How can a small protein grip a surface where greasy side chains are interspersed with positive charges? This site, on a helix-turn-helix domain-containing protein from Vibrio, presents a helix rich in leucine, isoleucine and arginine, with short strands alongside.

Target sequence: MQFDGILISSSDEPVILIKDKNIEYKLSSPERLILLCLLENENELMTYEYLMQVGWGVSSSSAKASLSVSVCNLRRYLKYSNFRIVTVRKEGYLLSHVGMQYGLIRRLIKRIISRFSQLIYK

The starting design is an 81-residue, three-helix minibinder: SSPRERRDTAALETLAEVDGVLRGHQEERRRLGDRMSEAAKRRERRERRRLMDTVLGILQLYRGDPEARAMARELAALKAQ

Predicted structure:
Amino acid sequence: MQFDGILISSSDEPVILIKDKNIEYKLSSPERLILLCLLENENELMTYEYLMQVGWGVSSSSAKASLSVSVCNLRRYLKYSNFRIVTVRKEGYLLSHVGMQYGLIRRLIKRIISRFSQLIYK
Amino acid sequence: SSPRERRDTAALETLAEVDGVLRGHQEERRRLGDRMSEAAKRRERRERRRLMDTVLGILQLYRGDPEARAMARELAALKAQ
């Protein structure tokens, strides 16, 4: 599967290839599933619970710790890519493209202003 | 990563946290309604005012964009309520 400048291989011996740098990393099965979930849902919050289900089929404190480690590794693999994993404290993660971050910022501020307005007037 | 990219990533992380806190306020109001204590209501209003200032500060970083200036004016007007 291909995403702007990266290639993610099949599940047999999964790897991520950073095309511009010709750098390849081995992926664990959970890392591949989580990375694909984030890439397919770019700019959308993926909750800790949802990502635990994606990676391990369960939600538990053990799976939560494994998720944290997996995201740490994925950040390292993505360092020279155009993708960044954003931590949303207490909620989960999302993946953004560096060239589209301001567009996401604007959309999020609009949503926030709408929430303020709703809380003031109704 | 460049300073601009670090700024944008940090802004996204902060804004996502603000959005989550406000969503929590909306959920609590829906769940409790009139049963919410006056102390809890005051605490949440104080928190929302601090969050408005945070978002206004972030908008200042993008003041070259007319849309960001328009959103800053809208948010300042809401804060004045």

All structures and effects here come from computer prediction, with nothing measured in a lab. Each round makes replacements in the parent, the best binder so far, and is judged against it.

Q: In the binder's first helix, E17 forms a salt bridge with target R89, and H25 rests against target L119. What do E17A and H25F do together?

A: Predicted affinity rises, and this variant becomes the parent. A17 has no steady partner, F25 still meets target L119, and binder R48 gains contact with target I120. Phenylalanine may suit the greasy leucine better than histidine does, but neither replacement can be credited alone.

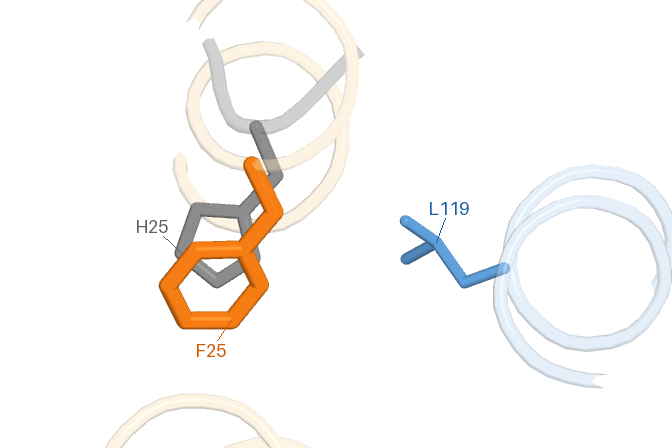
H25F beside target L119, with the old side chain gray, the new one orange and the target blue. Each close-up shows one of several predicted models, with close polar atoms joined by dashes; the text follows the consensus of the predictions, so the two can differ.

Q: Binder E5, early in the first helix, pairs with target R84 and touches target V98. What follows from E5D?

A: Predicted affinity is about the same, so the parent stays. The shorter aspartate loses the salt bridge and only grazes target V98 and Q101, suggesting that this peripheral pairing contributes little.

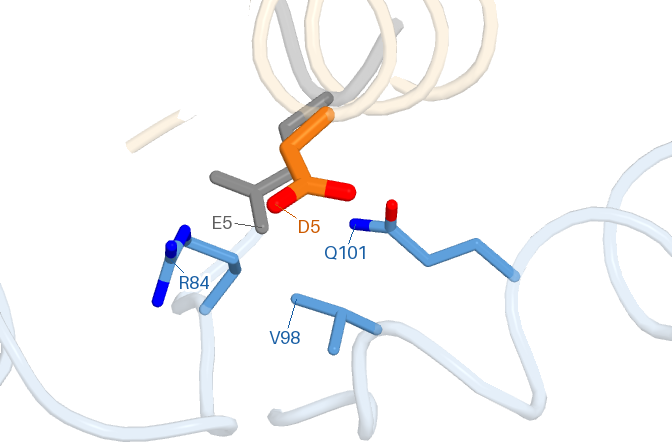
E5D with target R84, V98 and Q101.

Q: Neither V21 in the binder's first helix nor R63 in its loop steadily touches the target. How does V21M with R63A fare?

A: The pair is expected to reduce affinity and is dropped. Neither new residue makes steady contact either, so the contacts do not explain the loss.

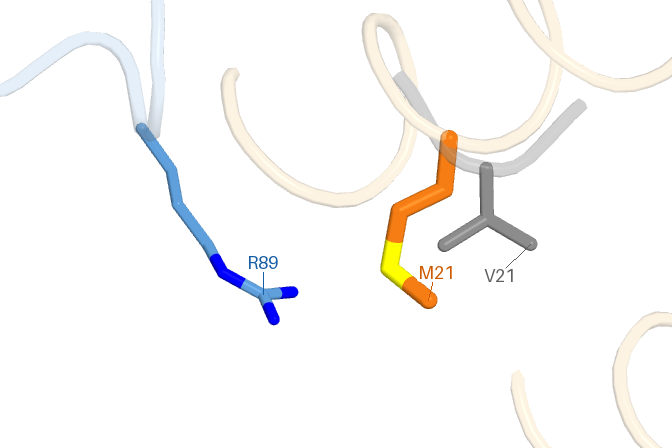
V21M with target R89.

Q: L15, in the binder's first helix, nestles among target L108, I109 and I112. What does L15F do?

A: Predicted affinity falls. F15 keeps those neighbours and adds target I105, while binder Y62 loses its contact with I105. The bulkier ring may disturb an already close fit, and the parent keeps leucine.

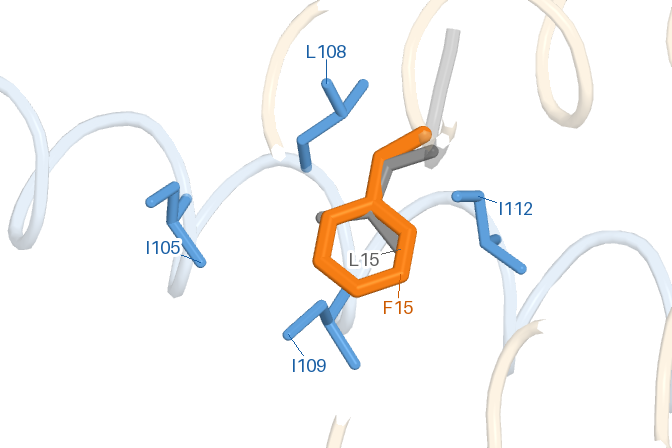
L15F among target I105, L108, I109 and I112.

Q: Farther along that helix, binder Q26 hydrogen-bonds to target R115 and Q118 and leans on target L119. What is the effect of Q26E?

A: Predicted affinity decreases. The binder adopts a different pose, with E26 beside target N43 and Y102 and salt-bridged to target R106. Glutamate cannot donate hydrogen bonds as glutamine can, which may undermine the original arrangement. Q26 stays.

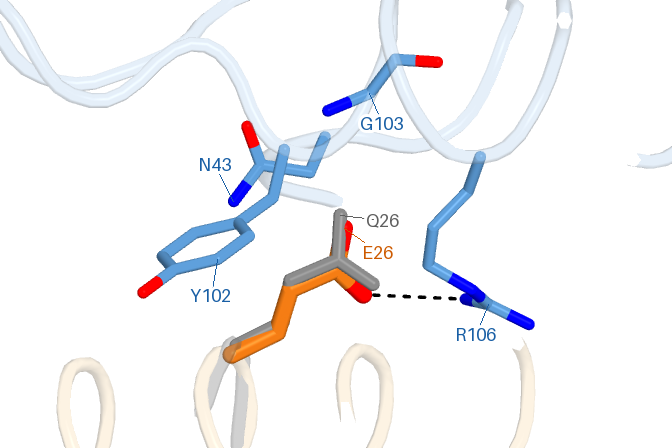
Q26E near target N43, Y102 and R106, with the old binder laid onto the new pose.

Q: Binder D19, midway along the first helix, forms salt bridges with target R111 and R115 and touches target L108 and I112. What happens with D19I?

A: Predicted affinity falls sharply, and the replacement is discarded. The binder can no longer be placed reliably. Isoleucine might seem suited to the greasy neighbours, but it probably leaves the arginines without a polar partner.

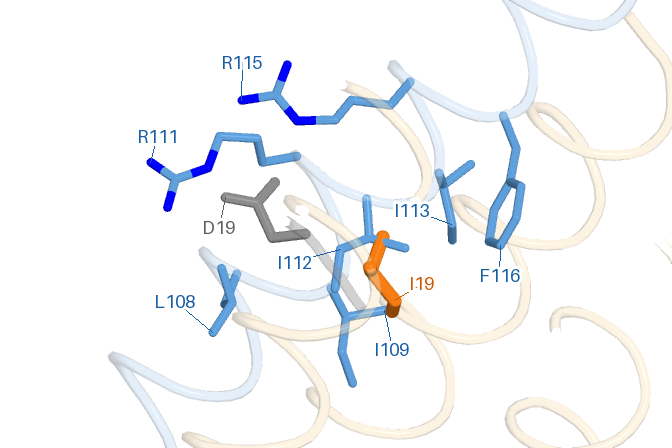
D19I laid onto the earlier pose, near target L108, R111, I112 and R115.

Q: In the binder's second helix, L51 lies against target F116. How does L51R fare?

A: It is expected to reduce affinity greatly, so leucine remains. R51 finds no lasting contact with the target. A charged side chain is likely a poor substitute for leucine's nonpolar cover over the aromatic ring.

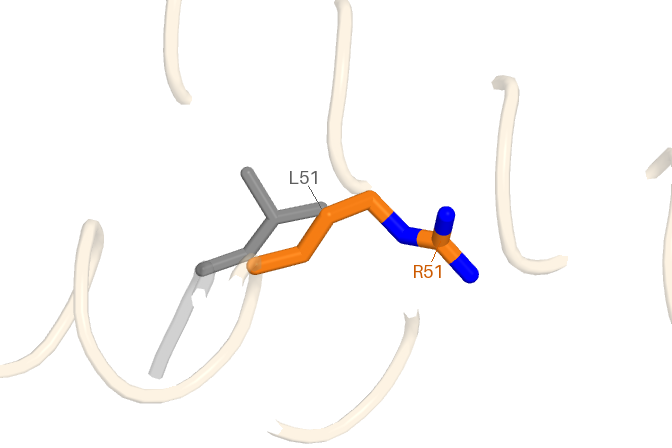
L51R, with the old binder laid onto the new pose and no target residue close enough to draw.

Q: Also in the second helix, binder Y62 touches target Y102 and I105. What does Y62M do?

A: Predicted affinity decreases, and tyrosine is kept. M62 reaches the same residues, but binder D65 loses its hydrogen bond to target Y102 while gaining a salt bridge to target R106. The rigid ring may organize this corner better than a flexible chain.

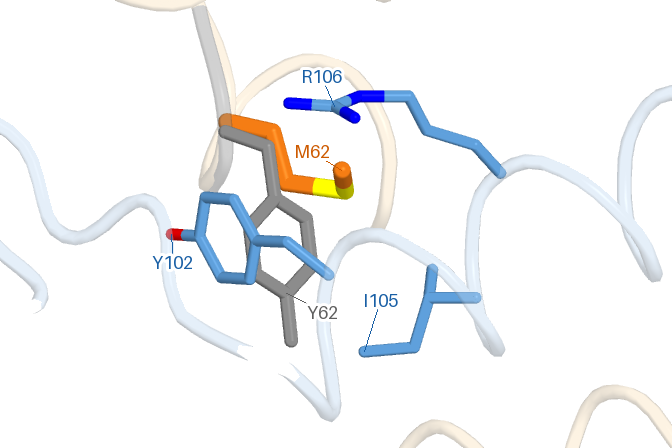
Y62M near target Y102, I105 and R106, with the old binder laid onto the new pose.

Q: Binder D19 pairs with target R111 and R115, while binder L78, in the third helix, meets target S117, I120 and Y121. What comes of D19Y with L78M?

A: Together they are expected to reduce affinity, and neither is kept. Y19 lies along the arginines and hydrogen-bonds to target R115, but forms no salt bridge. M78 touches target F116, S117 and I120. Lost charge is a plausible cause, though the replacements cannot be separated.

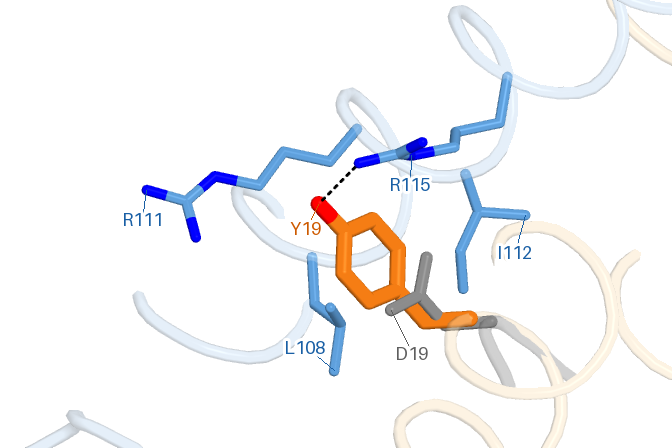
D19Y with target L108, R111, I112 and R115.

Q: Asparagine resembles aspartate in shape but is neutral. What does D19N do at the binder position that pairs with target R111 and R115?

A: Predicted affinity falls, so D19 stays. N19 still touches target L108, I112 and R115 and hydrogen-bonds to the last, yet the salt bridges are gone. This points to the charge itself. The hydrogen bond may explain why the loss is milder than with isoleucine.

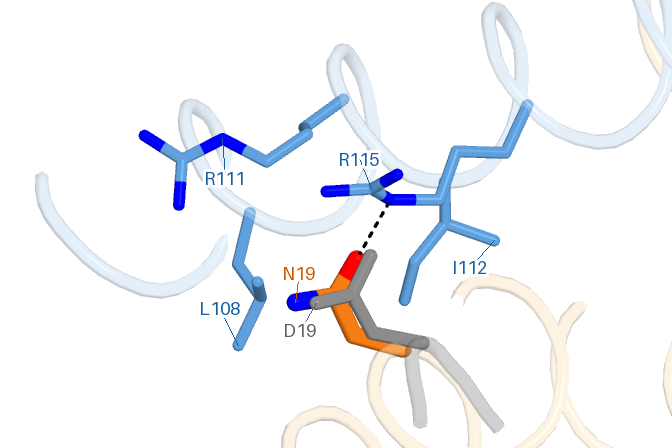
D19N with target L108, R111, I112 and R115.

Q: Binder E67, in the third helix, forms salt bridges with target R106 and K110, as binder D19 does with target R111 and R115. What follows from D19G with E67R?

A: Predicted affinity decreases steeply, and the pair is rejected. No dependable pose emerges. Glycine removes an acid and tends to loosen helices, while arginine would face positive charges; either or both could be responsible.

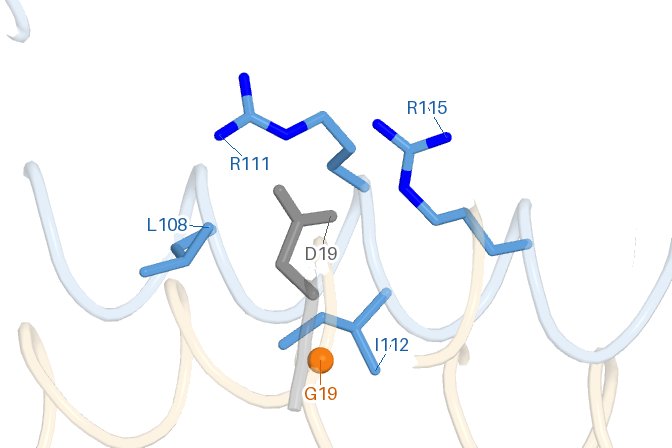
D19G laid onto the earlier pose, near target L108, R111, I112 and R115.

Q: Binder D65, in the loop before the third helix, touches and hydrogen-bonds to target Y102. What is the effect of D65P?

A: Predicted affinity falls, leaving the parent unchanged. P65 contacts target S96 and Y102 without that hydrogen bond. The missing bond or proline's constraint on the loop may account for the loss.

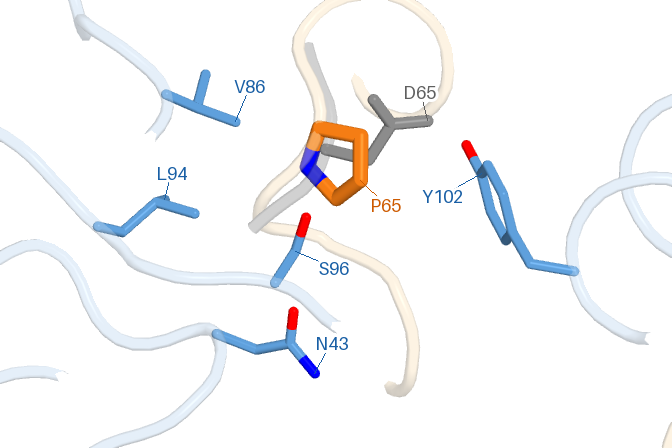
D65P near target S96 and Y102, with the old binder laid onto the new pose.

Q: Binder Y62 meets target Y102 and I105, and binder L78 meets target S117, I120 and Y121. How does Y62V with L78Y fare?

A: This combination is expected to reduce affinity and is set aside. The pose shifts, putting V62 against target F116 and L119, and Y78 against target L104, I105 and L108. Their new shapes may fit the original arrangement poorly, but neither can be singled out.

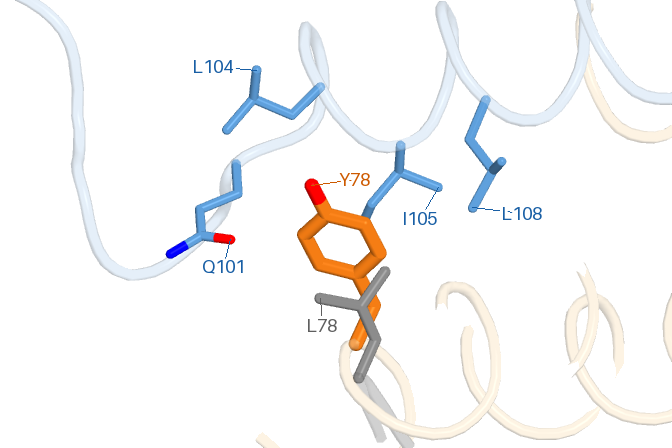
L78Y near target Q101, L104, I105 and L108, with the old binder laid onto the new pose.

Q: What happens when binder L78, beside target S117, I120 and Y121, alone undergoes the replacement L78D?

A: Predicted affinity hardly changes, and the parent stands. D78 gives up target S117 and I120 but touches and hydrogen-bonds to target Y121. Near the binder's end, a polar contact can apparently offset lost greasy contact.

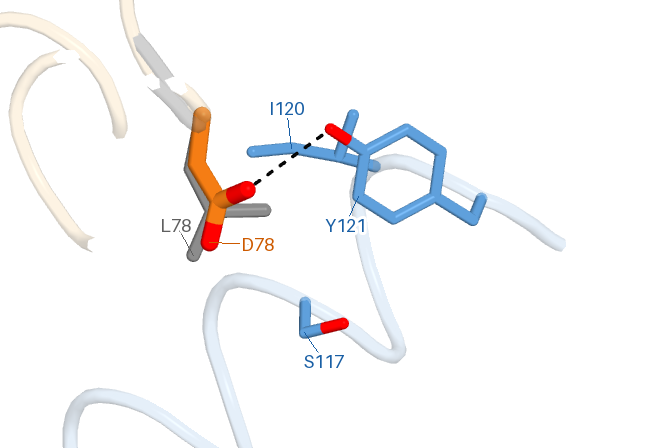
L78D near target S117, I120 and Y121, with the old binder laid onto the new pose.

Q: A16, in the binder's first helix, only brushes target V88 and L108. What does A16F do?

A: Predicted affinity increases greatly, and this variant becomes the parent. F16 settles against target V86, V88, L94 and L108, while binder E13 gains contact with target V86 and T87, including a hydrogen bond to the T87 backbone. The ring probably fills a hydrophobic hollow between the target's strands and helix that alanine leaves vacant.

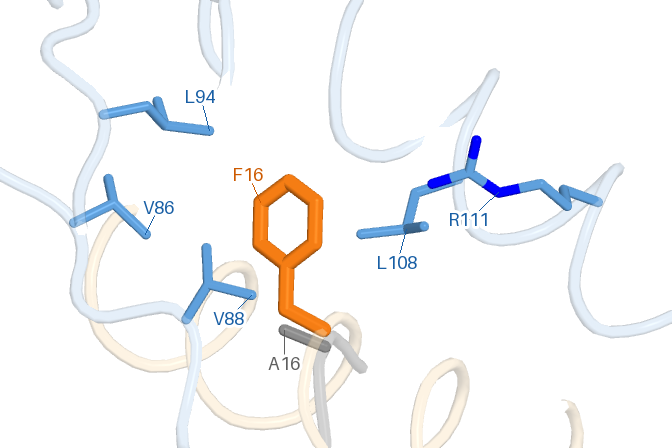
A16F with target V86, V88, L94 and L108.

Q: In this parent, binder E13 touches target V86, bonds to the backbone of target T87 and pairs with target R75. Binder Y62 meets target Y102 and I105. What comes of E13W with Y62G?

A: Predicted affinity falls steeply, so both are discarded. Neither new residue holds a steady contact, the pose shifts, and binder E5 and D8 lose contacts too. Removing polar and aromatic supports together may unseat the binder, though their shares are unknown.

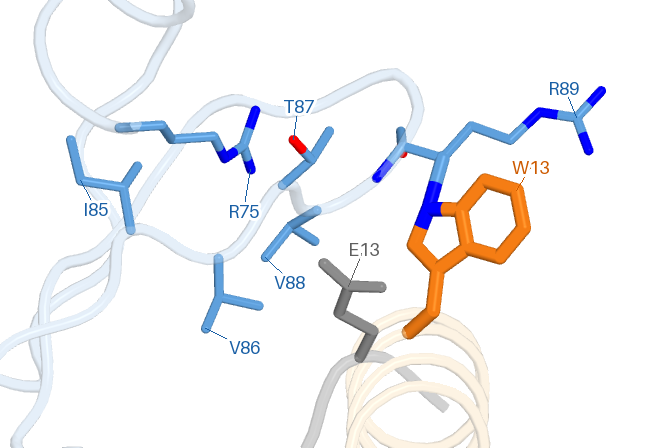
E13W with target R75, V86 and T87.

Q: Binder R48, in the second helix, stretches across target F116, L119 and I120. How does R48W fare?

A: Predicted affinity stays roughly level, and arginine is retained. W48 touches target F116 and I120 but not L119. Arginine's long hydrocarbon stem may already provide what the ring offers.

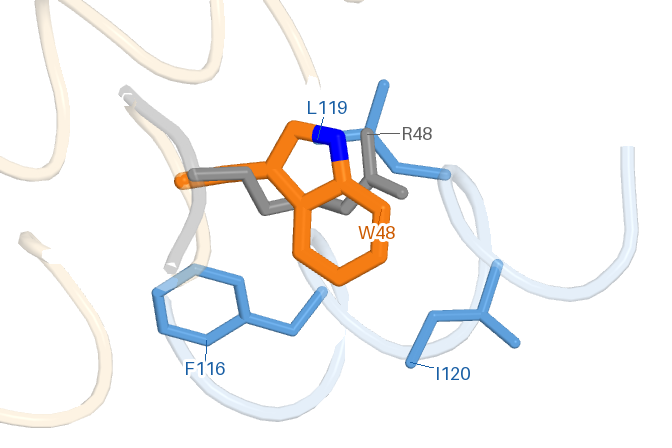
R48W with target F116, L119 and I120.

Q: Binder F16 sits among target V86, V88, L94 and L108, and binder F25 rests on target L119. What follows from F16E with F25H?

A: The pair is expected to reduce affinity greatly and is dropped. E16 merely grazes target L108, whereas H25 still meets target L119. Putting a charge at the hydrophobic hollow is the likelier cause, although this round does not isolate it.

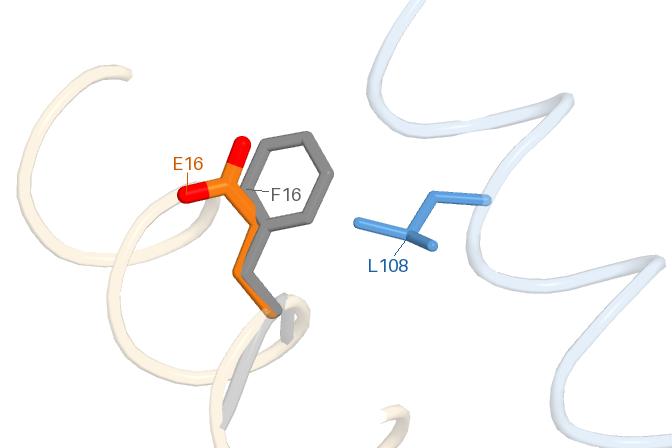
F16E near target L108, with the old binder laid onto the new pose.

Q: With binder F25 lying against target L119, what is the effect of F25K?

A: Predicted affinity is essentially unchanged, so the parent stays. K25 also touches target L119, presumably through its hydrocarbon stem. An aromatic ring therefore seems unnecessary here, which cautions against crediting the first round's gain to H25F.

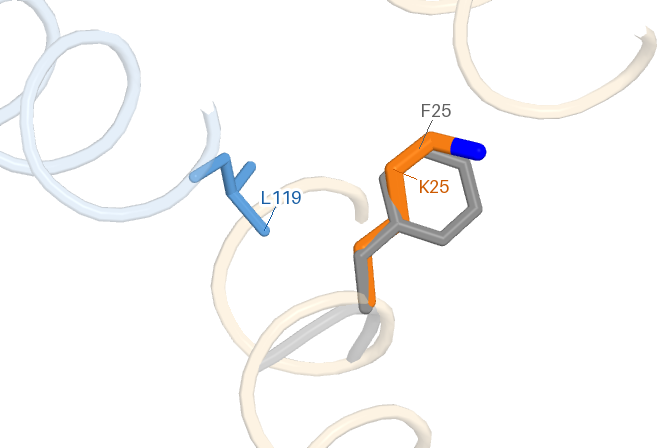
F25K beside target L119.

The best design carries A16F, E17A and H25F, and its predicted affinity is far above that of the start: SSPRERRDTAALETLFAVDGVLRGFQEERRRLGDRMSEAAKRRERRERRRLMDTVLGILQLYRGDPEARAMARELAALKAQ

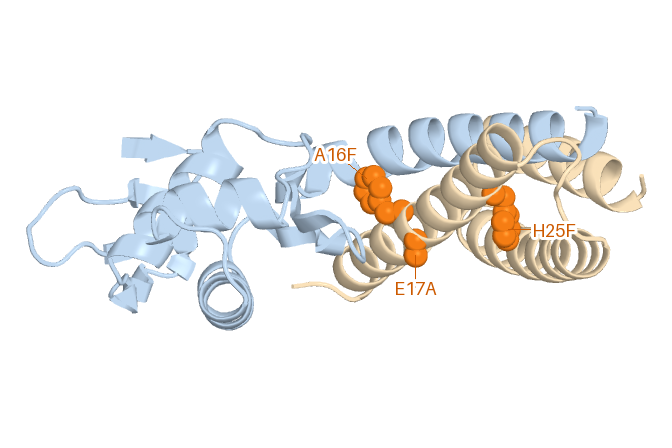
The final complex, with the target pale blue, the binder pale orange and the side chains changed by A16F, E17A and H25F as orange spheres.

The predictions favor a binder that covers this target's greasy surfaces while pairing with its positive charges. The clearest preferences are for a large hydrophobic ring at binder position 16, against target V86, V88, L94 and L108, and for aspartate at binder position 19, facing target R111 and R115. Leucine is favored at binder position 51, against target F116. In support, the predictions prefer the binder's L15 to a bulkier ring, its neutral Q26 to an acid, its aromatic Y62 to methionine, and its hydrogen-bonding D65 to proline. Binder E13 and E67 also pair with basic target residues and seem worth keeping, though each is changed only alongside another replacement.

Binder positions 5, 25, 48 and 78 each tolerate the single replacement tried. What the predictions chiefly advise against is putting charge into the hydrophobic contacts at binder positions 16 and 51, or taking it away from position 19.